The target is the extracellular endo-alpha-(1->5)-L-arabinanase C-terminal domain-containing protein from Catalinimonas alkaloidigena.

Target sequence: MHMRTLPYLFLMMVFAATALQAQSATIPASFAGTWNGTYQGDGAGSFVLTLADDGSSVRVKQNDGNFYTVPLTVSFERDALTAEGVIPGSASQVSLEGTLSDDGLSGHWSTQDSSGSAAQGTWVAQPTP

Starting minibinder sequence: SLSGKEKIMLQYLIDLPNNLFPGGPKQFLKEVKKDEEVRAFYEKFKKKYPKVAKEFERQVRNQ

Predicted starting complex, target first:
């Protein structure tokens, strides 16, 4: 299988899977805004998490890679955040769980691609000044 | 100008070609002309997010 064939089929699958509209959601005031963070585990890098009523997303910079942007569906319960989205270019689903404390946001992330391969790790974030 | 949702989709479209092509967004726009599947994707994107596509092309042109 040649790389040219894989990108074209993959692009069509990714668009179909990630043509999600950024959904409006009510963001609790304690969570609202932008958060600068880092993640580690099966992958490592930095990110900016944006939590806003008119759309939420995370923009990720992999240590050894490029930026990518994941539109997120978010939900909240007390001090907990749950977010889900599809990583562009890979069709991998990403899940974030986070807890808000006096020290900022922190939690776990996981991904799973269509082949069943999975990755996971932890993350921390602080509000953007 | 762009809504919050449109800003997210603009950043999505700016970042995506860097993960698909060595030449990034400039190569992506060349592939739209040469490759039926890339063109079909971009035409669907433009129908759904016309303001985003216009701004994307403007930014790529100005690089």
């Amino acid at each position: 299988m040649h790389m040219r064939t894989l990108p074209y089929l993959f692009l069509m699958m990714v668009f179909a899977a990630t043509a999600l509209q950024a959904q409006s959601a009510t963001i609790p005031a304690s969570f609202a805004g932008t958060w600068n963070g880092t993640y580690q585990g099966d992958g490592a890098g930095s990110f900016v998490l944006t939590l806003a009523d008119d759309g939420s997303s995370v923009r990720v910079k992999q240590n050894d890679g490029n930026f990518y942007t994941v539109p997120l569906t978010v939900s909240f319960e007390r001090d907990a955040l749950t977010a889900e989205g599809v990583i562009p270019g890979s069709a991998s689903q990403v899940s974030l769980e986070g807890t808000l404390s006096d020290d900022g946001l922190s939690g776990h992330w996981s991904t799973q691609d269509s082949s069943g391969s999975a990755a996971q790790g932890t993350w921390v974030a602080q509000p953007t000044p | 100008s762009l809504s919050g949702k449109e800003k997210i989709m603009l950043q999505y479209l700016i970042d995506l070609p860097n993960n698909l092509f060595p030449g990034g967004p400039k190569q992506f726009l060349k592939e739209v002309k040469k490759d039926e599947e890339v063109r079909a994707f971009y035409e669907k994107f433009k129908k759904k997010y016309p303001k985003v596509a216009k701004e994307f092309e403007r930014q790529v042109r100005n690089q």

All structures and binding effects described here are predicted by computation, and none has been measured.

The first trial makes Asp15Thr in the binder's first helix. Asp15 forms a salt bridge with the target's Arg59, hydrogen-bonds to its Thr69 and lies against its Phe67 and Tyr68. The variant is predicted to bind much more weakly and has no reliable docked position. Threonine is uncharged and branches close to the backbone, so the lost salt bridge is a likely cause. The starting design remains the parent.

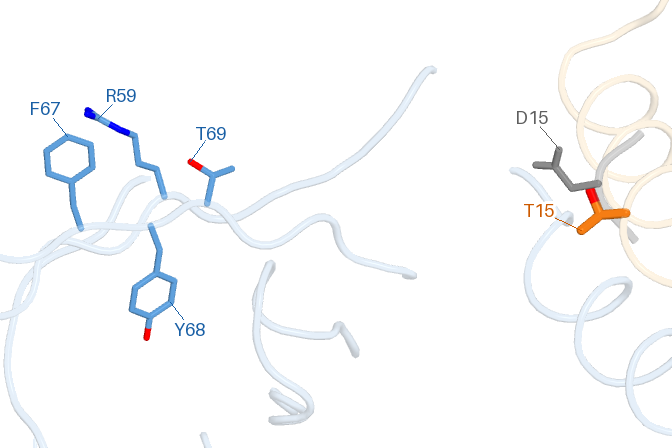
Asp15Thr beside the target's Arg59, Phe67, Tyr68 and Thr69, with the old side chain gray, the new one orange and target residues blue. These views use one predicted model apiece and draw its polar contacts as dashes; the text counts only contacts that most of the models share.

Phe45Val changes a residue in the binder's third helix that rests against the target's Phe15. Predicted binding is far weaker, and the complex becomes uncertain. Valine is still hydrophobic, but probably too short to replace the ring against the target or within the binder's own fold.

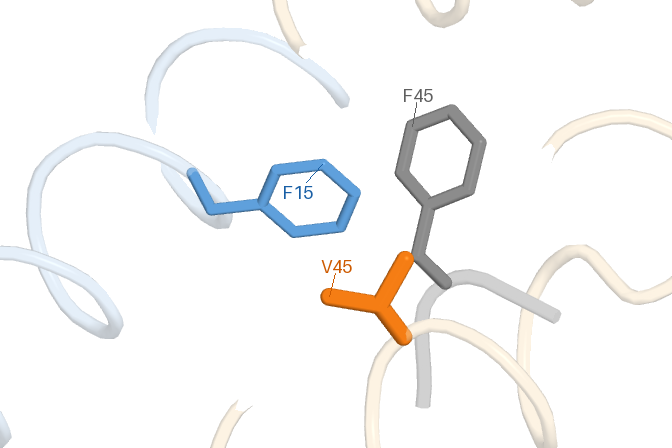
Phe45Val and the target's Phe15.

The next trial combines Gly4Thr, Ile8Phe and Tyr12Phe in the first helix. Gly4 grazes the target's Asp54, Ile8 sits against its Gly55, Ser56, Ser57 and Pro71, and Tyr12 meets its Pro71 and Pro88. Together they are predicted to weaken binding greatly, leaving no dependable placement. Added bulk at positions 4 and 8 could crowd the target, or the tyrosine hydroxyl may matter, but these effects cannot be separated.

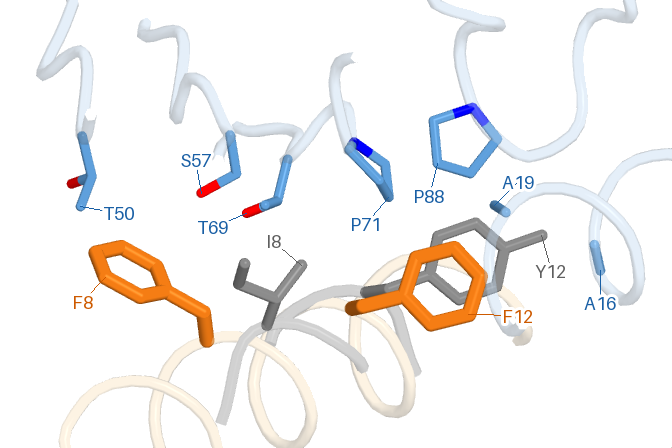
Ile8Phe and Tyr12Phe, with target residues including Ser57, Thr69, Pro71 and Pro88.

Glu31Tyr and Phe41Leu come together. Glu31, in the second helix, has no lasting contact with the target, while Phe41, in the third, lies against the target's Leu11 and Phe15. The pair is predicted to bind much more weakly, and its docking is unresolved. Leucine offers less surface than an aromatic ring, though the new tyrosine could also be responsible.

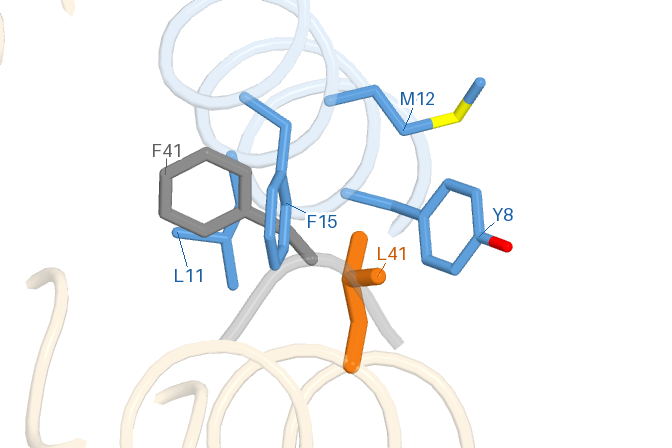
Phe41Leu among the target's Tyr8, Leu11, Met12 and Phe15.

Gln11Trp replaces a first-helix side chain that lies against the target's Arg59 and Thr69. Predicted binding falls sharply, with no trustworthy model of the complex. The rigid indole may not fit where a slender, polar glutamine does, beside the target residues that also hold the binder's Asp15.

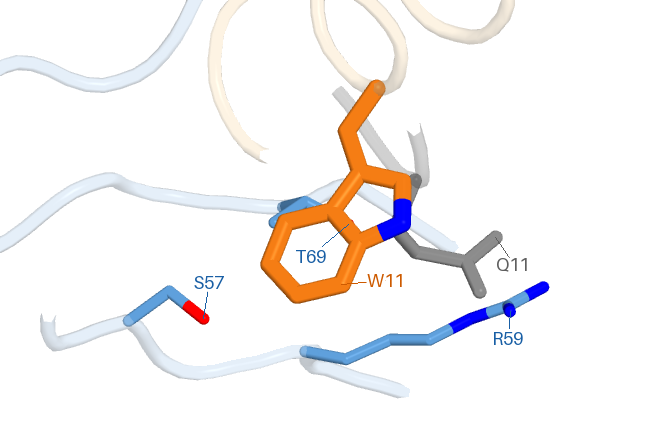
Gln11Trp near the target's Ser57, Arg59 and Thr69.

Phe41Glu, made alone, changes the ring that touches the target's Leu11 and Phe15. It is predicted to weaken binding severely, and the binder finds no convincing position. A carboxylate is costly to bury among hydrophobic side chains, which suggests that this site needs nonpolar surface.

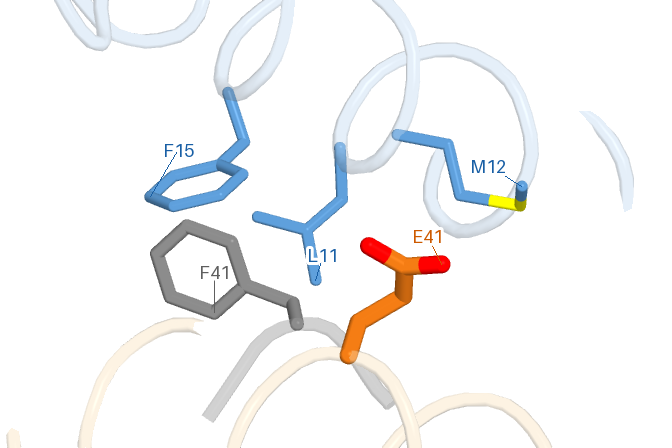
Phe41Glu overlaid on the parent's pose, with the target's Leu11, Met12 and Phe15.

Glu37Lys, Lys44Glu and Asn62Gln form the next trial. In the third helix, Glu37 leans on the target's Tyr8 and Lys44 brushes its Phe15. Asn62, in the fourth, makes no regular contact. This variant is predicted to bind more tightly, and becomes the parent with all three substitutions. Lys37 only skims the target's Pro7, Glu44 and Gln62 hold no persistent contact, and the binder's Asn18 loses its packing against the target's Asn66. These contacts do not explain the gain, and no single substitution can be credited.

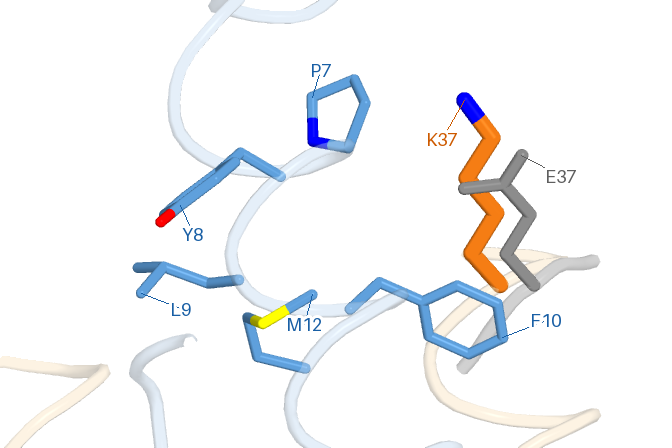
Glu37Lys near the target's Pro7, Tyr8, Leu9, Phe10 and Met12.

Asp15Gln, Asn19Ile and Ala40Met are then made on this parent. Asp15 pairs with the target's Arg59 and Thr69, Asn19 hydrogen-bonds to the backbone of the target's Phe67, and Ala40 has no consistent partner. Predicted binding is much weaker, without a well-defined complex. Glutamine cannot form a salt bridge and isoleucine's side chain cannot form a hydrogen bond, so either loss could contribute.

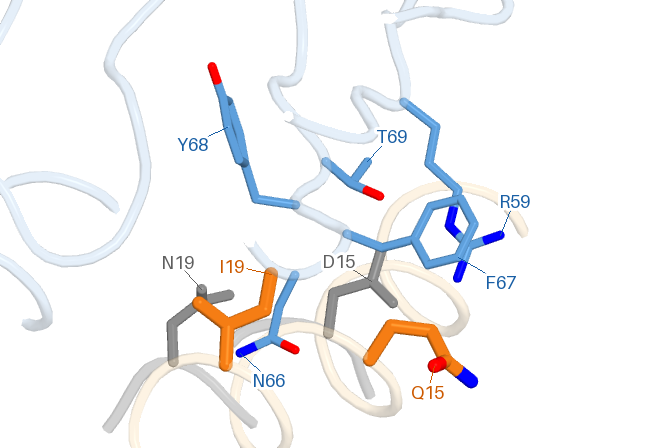
Asp15Gln and Asn19Ile overlaid on the parent's pose, with the target's Arg59, Asn66, Phe67, Tyr68 and Thr69.

Another trial pairs Ile8Leu with Phe41His. Ile8 sits against the target's Gly55 to Ser57 and Pro71, while Phe41 in this parent meets the target's Phe10, Met13 and Val14. The variant is predicted to bind far more weakly and cannot be placed with confidence. Histidine keeps a ring but makes it polar, and leucine moves the side chain's branch point. Either might spoil a hydrophobic fit.

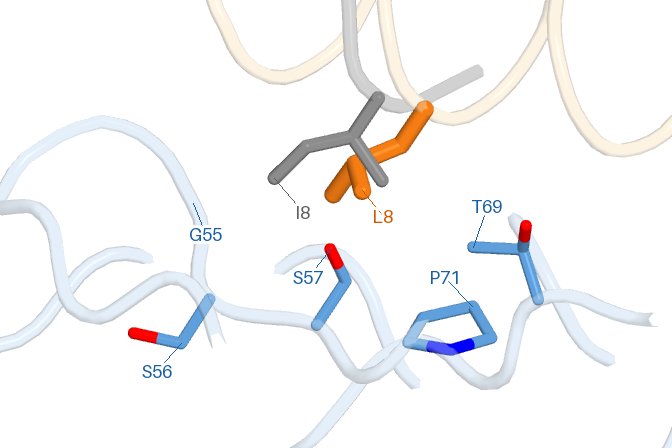
Ile8Leu with the target's Gly55, Ser56, Ser57, Thr69 and Pro71.

Gly4His accompanies Phe41Leu. The backbone of Gly4 hydrogen-bonds to the target's Asp54, and Phe41 rests on its Phe10, Met13 and Val14. The combination is predicted to weaken binding greatly, and no clear arrangement emerges. Histidine may obstruct the close approach that glycine allows. Phe41Leu has now fared badly with different companions, which casts suspicion on it without isolating it.

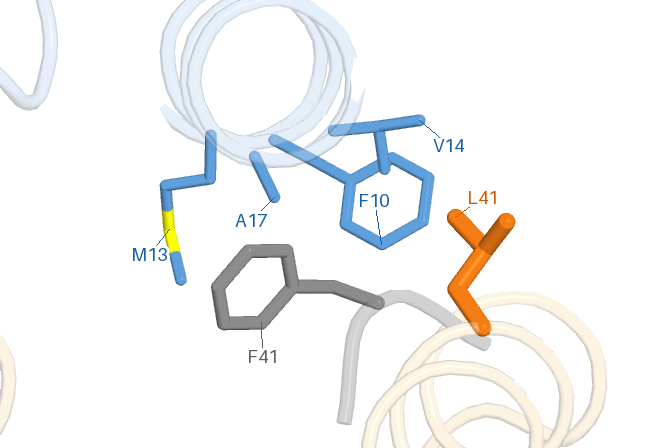
Phe41Leu overlaid on the parent's pose, with the target's Phe10, Met13, Val14 and Ala17.

Next come Ile8Leu, Leu20Val and Lys37Ile. Ile8 meets the target's Gly55 to Ser57 and Pro71, the binder's Leu20 touches the target's Leu9, and Lys37 skims its Pro7. Predicted binding is again far weaker, and the docking is unreliable. The recurrence of Ile8Leu hints that shape matters at position 8, although shortening the binder's Leu20 or removing the Lys37 charge could also account for the result.

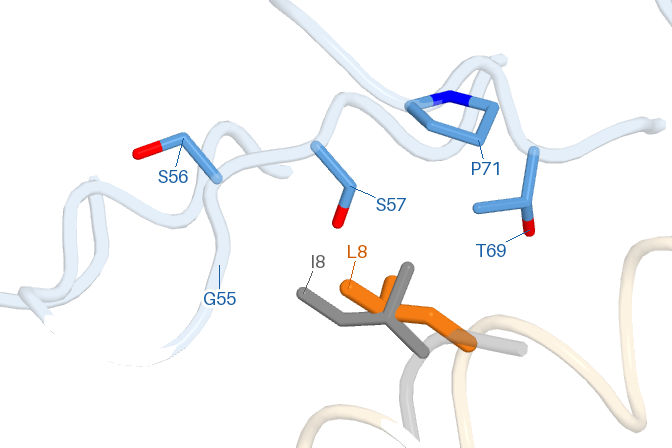
Ile8Leu beside the target's Gly55 to Ser57, Thr69 and Pro71.

Asp15Gln is tried with Ala40Trp. Asp15 holds the salt bridge to the target's Arg59, whereas Ala40 has no stable contact. This variant is predicted to bind much more weakly, with its position left in doubt. The bulky tryptophan may contribute, but a missing negative charge fits every result at position 15.

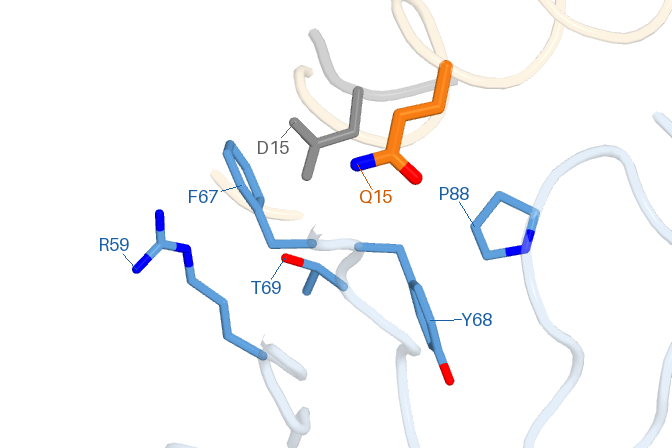
Asp15Gln with the target's Arg59, Phe67, Tyr68, Thr69 and Pro88.

Leu16Thr, Phe41Gly and Tyr49Asn each shrink a binder side chain. Leu16 touches the target's Met13 and Pro88, Phe41 touches its Phe10, Met13 and Val14, and Tyr49, in a loop, has no regular partner. Predicted binding drops steeply, and the complex is poorly defined. The likely cost is lost hydrophobic surface, and glycine may also destabilize the third helix.

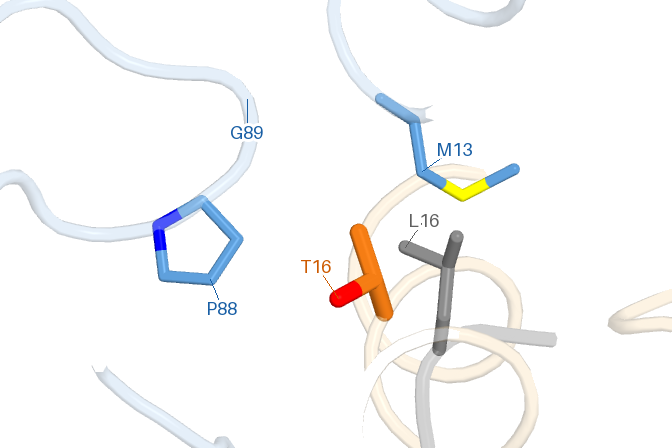
Leu16Thr near the target's Met13, Pro88 and Gly89.

Pro17Ser alters a first-helix residue with no sustained target contact. It is predicted to weaken binding greatly. Ser17 makes no such contact either, but the binder moves. Its Asn19 gains a hydrogen bond to the target's Asn66, while its Gln11 and Leu16 lose their packing against the target's Thr69 and Pro88, respectively. Proline restricts the backbone, so it may set the helix shape that positions those residues.

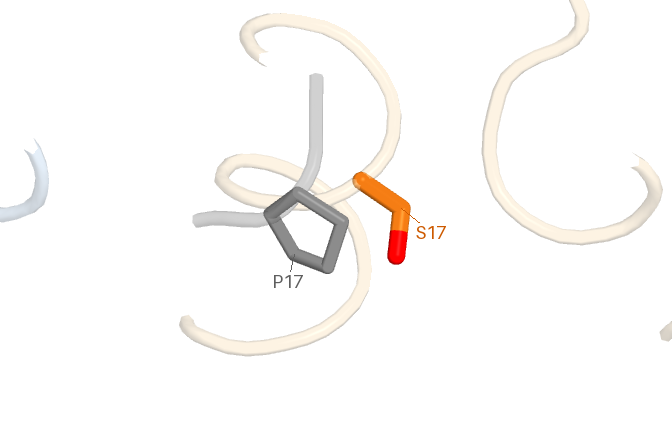
Pro17Ser, with no target residue close enough to draw.

Ala40Ser and Lys48Arg both fall in the third helix. Ala40 has no consistent partner, and Lys48 lightly touches the target's Thr18. Predicted binding is stronger, and both substitutions pass into the new parent. Ser40 remains without a partner, while Arg48 grazes the target's Leu20. Arginine keeps the positive charge and adds reach and hydrogen-bond donors, but so slight a contact does not settle which substitution helps, or why.

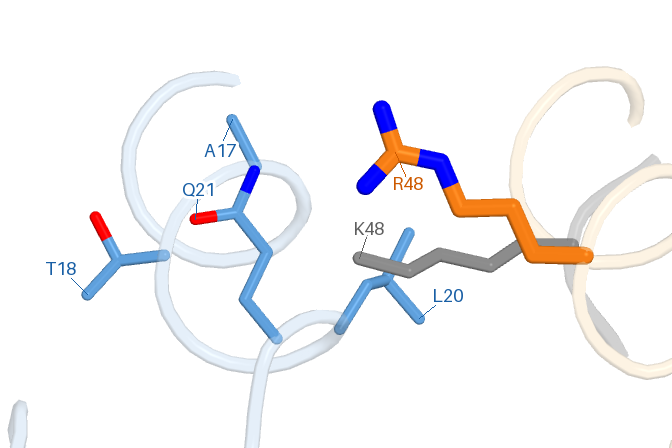
Lys48Arg near the target's Ala17, Thr18, Leu20 and Gln21.

Glu43Lys reverses the charge of a third-helix residue that makes no lasting contact. The variant is predicted to bind more weakly and is set aside. Lys43 does not engage the target either, although the binder's Lys5 and Val38 gain packing against the target's Ala22 and Met12, respectively. The contacts do not explain the decline. Repulsion from the binder's nearby lysines is one possibility.

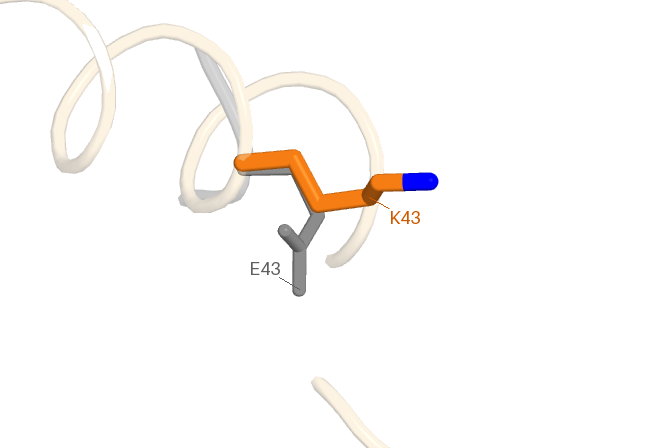
Glu43Lys, with no target residue near enough to show.

Val52Ala trims a fourth-helix residue with no persistent target contact. It is predicted to strengthen binding, and this variant becomes the parent. Ala52 does not engage the target directly, but the binder settles differently. Its Lys5 gives up a hydrogen bond to the backbone of the target's Ala22, now lying along Ala22 and Gln23 and hydrogen-bonding to Ser24. The binder's Phe41 leaves the target's Met12. The smaller side chain may help indirectly, by letting the binder's helices rearrange.

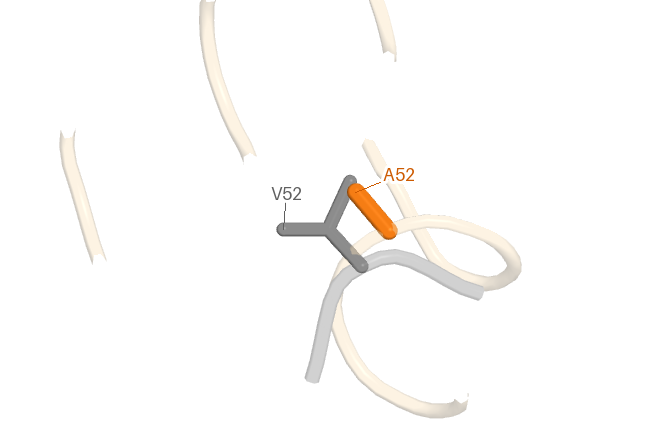
Val52Ala, with no target residue within drawing range.

Lys5Met, Leu20Lys and Arg48Gly are made together. Lys5 runs along the target's Ala22 to Ser24, hydrogen-bonding to Ser24 and, backbone to backbone, to Asp54. The binder's Leu20 touches the target's Phe15, and Arg48 lies against the target's Leu20 and hydrogen-bonds to its Ala17 backbone. Predicted binding is far weaker, so the parent stands. In the shifted complex, Met5 keeps only the Ala22 contact and the Asp54 bond, Lys20 reaches the backbone of the target's Gly89, and Gly48 loses contact. The binder's Met9 also leaves the target's Ala22, and its Phe41 and Glu44 leave the target's Leu20. The new bond to Gly89 apparently cannot offset these combined losses.

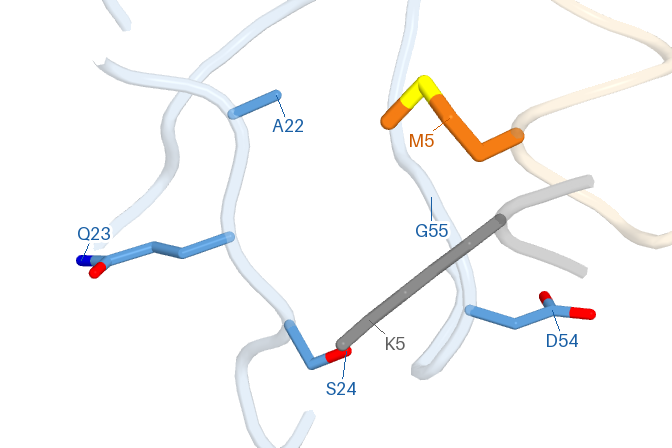
Lys5Met with the target's Ala22, Gln23, Ser24, Asp54 and Gly55.

The best design carries Glu37Lys, Ala40Ser, Lys44Glu, Lys48Arg, Val52Ala and Asn62Gln. Its complex is modelled with confidence, and it is predicted to bind much more tightly than the starting design.

Final sequence: SLSGKEKIMLQYLIDLPNNLFPGGPKQFLKEVKKDEKVRSFYEEFKKRYPKAAKEFERQVRQQ

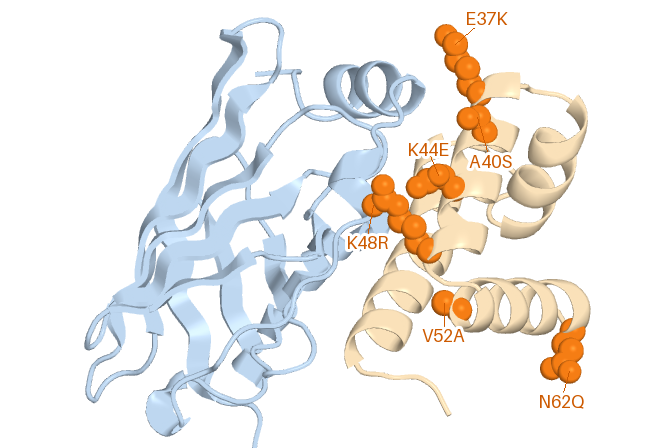
The final complex, with the target pale blue, the binder pale orange and side chains that differ from the start as orange spheres.

The predictions favor keeping the binder's first helix intact. Position 15 calls for a negative charge facing the target's Arg59, position 11 for a slender side chain beside it, and position 17 for proline. With less direct evidence, they favor a small Gly4 near the target's Asp54, Lys5 reaching its Ser24, and Asn19 bonding to its Phe67 backbone, with Ile8, Tyr12 and Leu16 covering the patch around its Pro71 and Pro88.

In the third helix, they favor phenylalanines at positions 41 and 45 against the target's hydrophobic N-terminal stretch. The exact partners vary between models, but in the final one they are the target's Phe15 and Leu20, with the binder's Arg48 and Tyr49 adding hydrogen bonds to the nearby target backbone. The predicted gains come from peripheral changes, including a small alanine at position 52. What the predictions advise against is neutralizing Asp15, adding bulk at position 11, replacing Pro17, putting lysine at position 43, or making either phenylalanine smaller or more polar.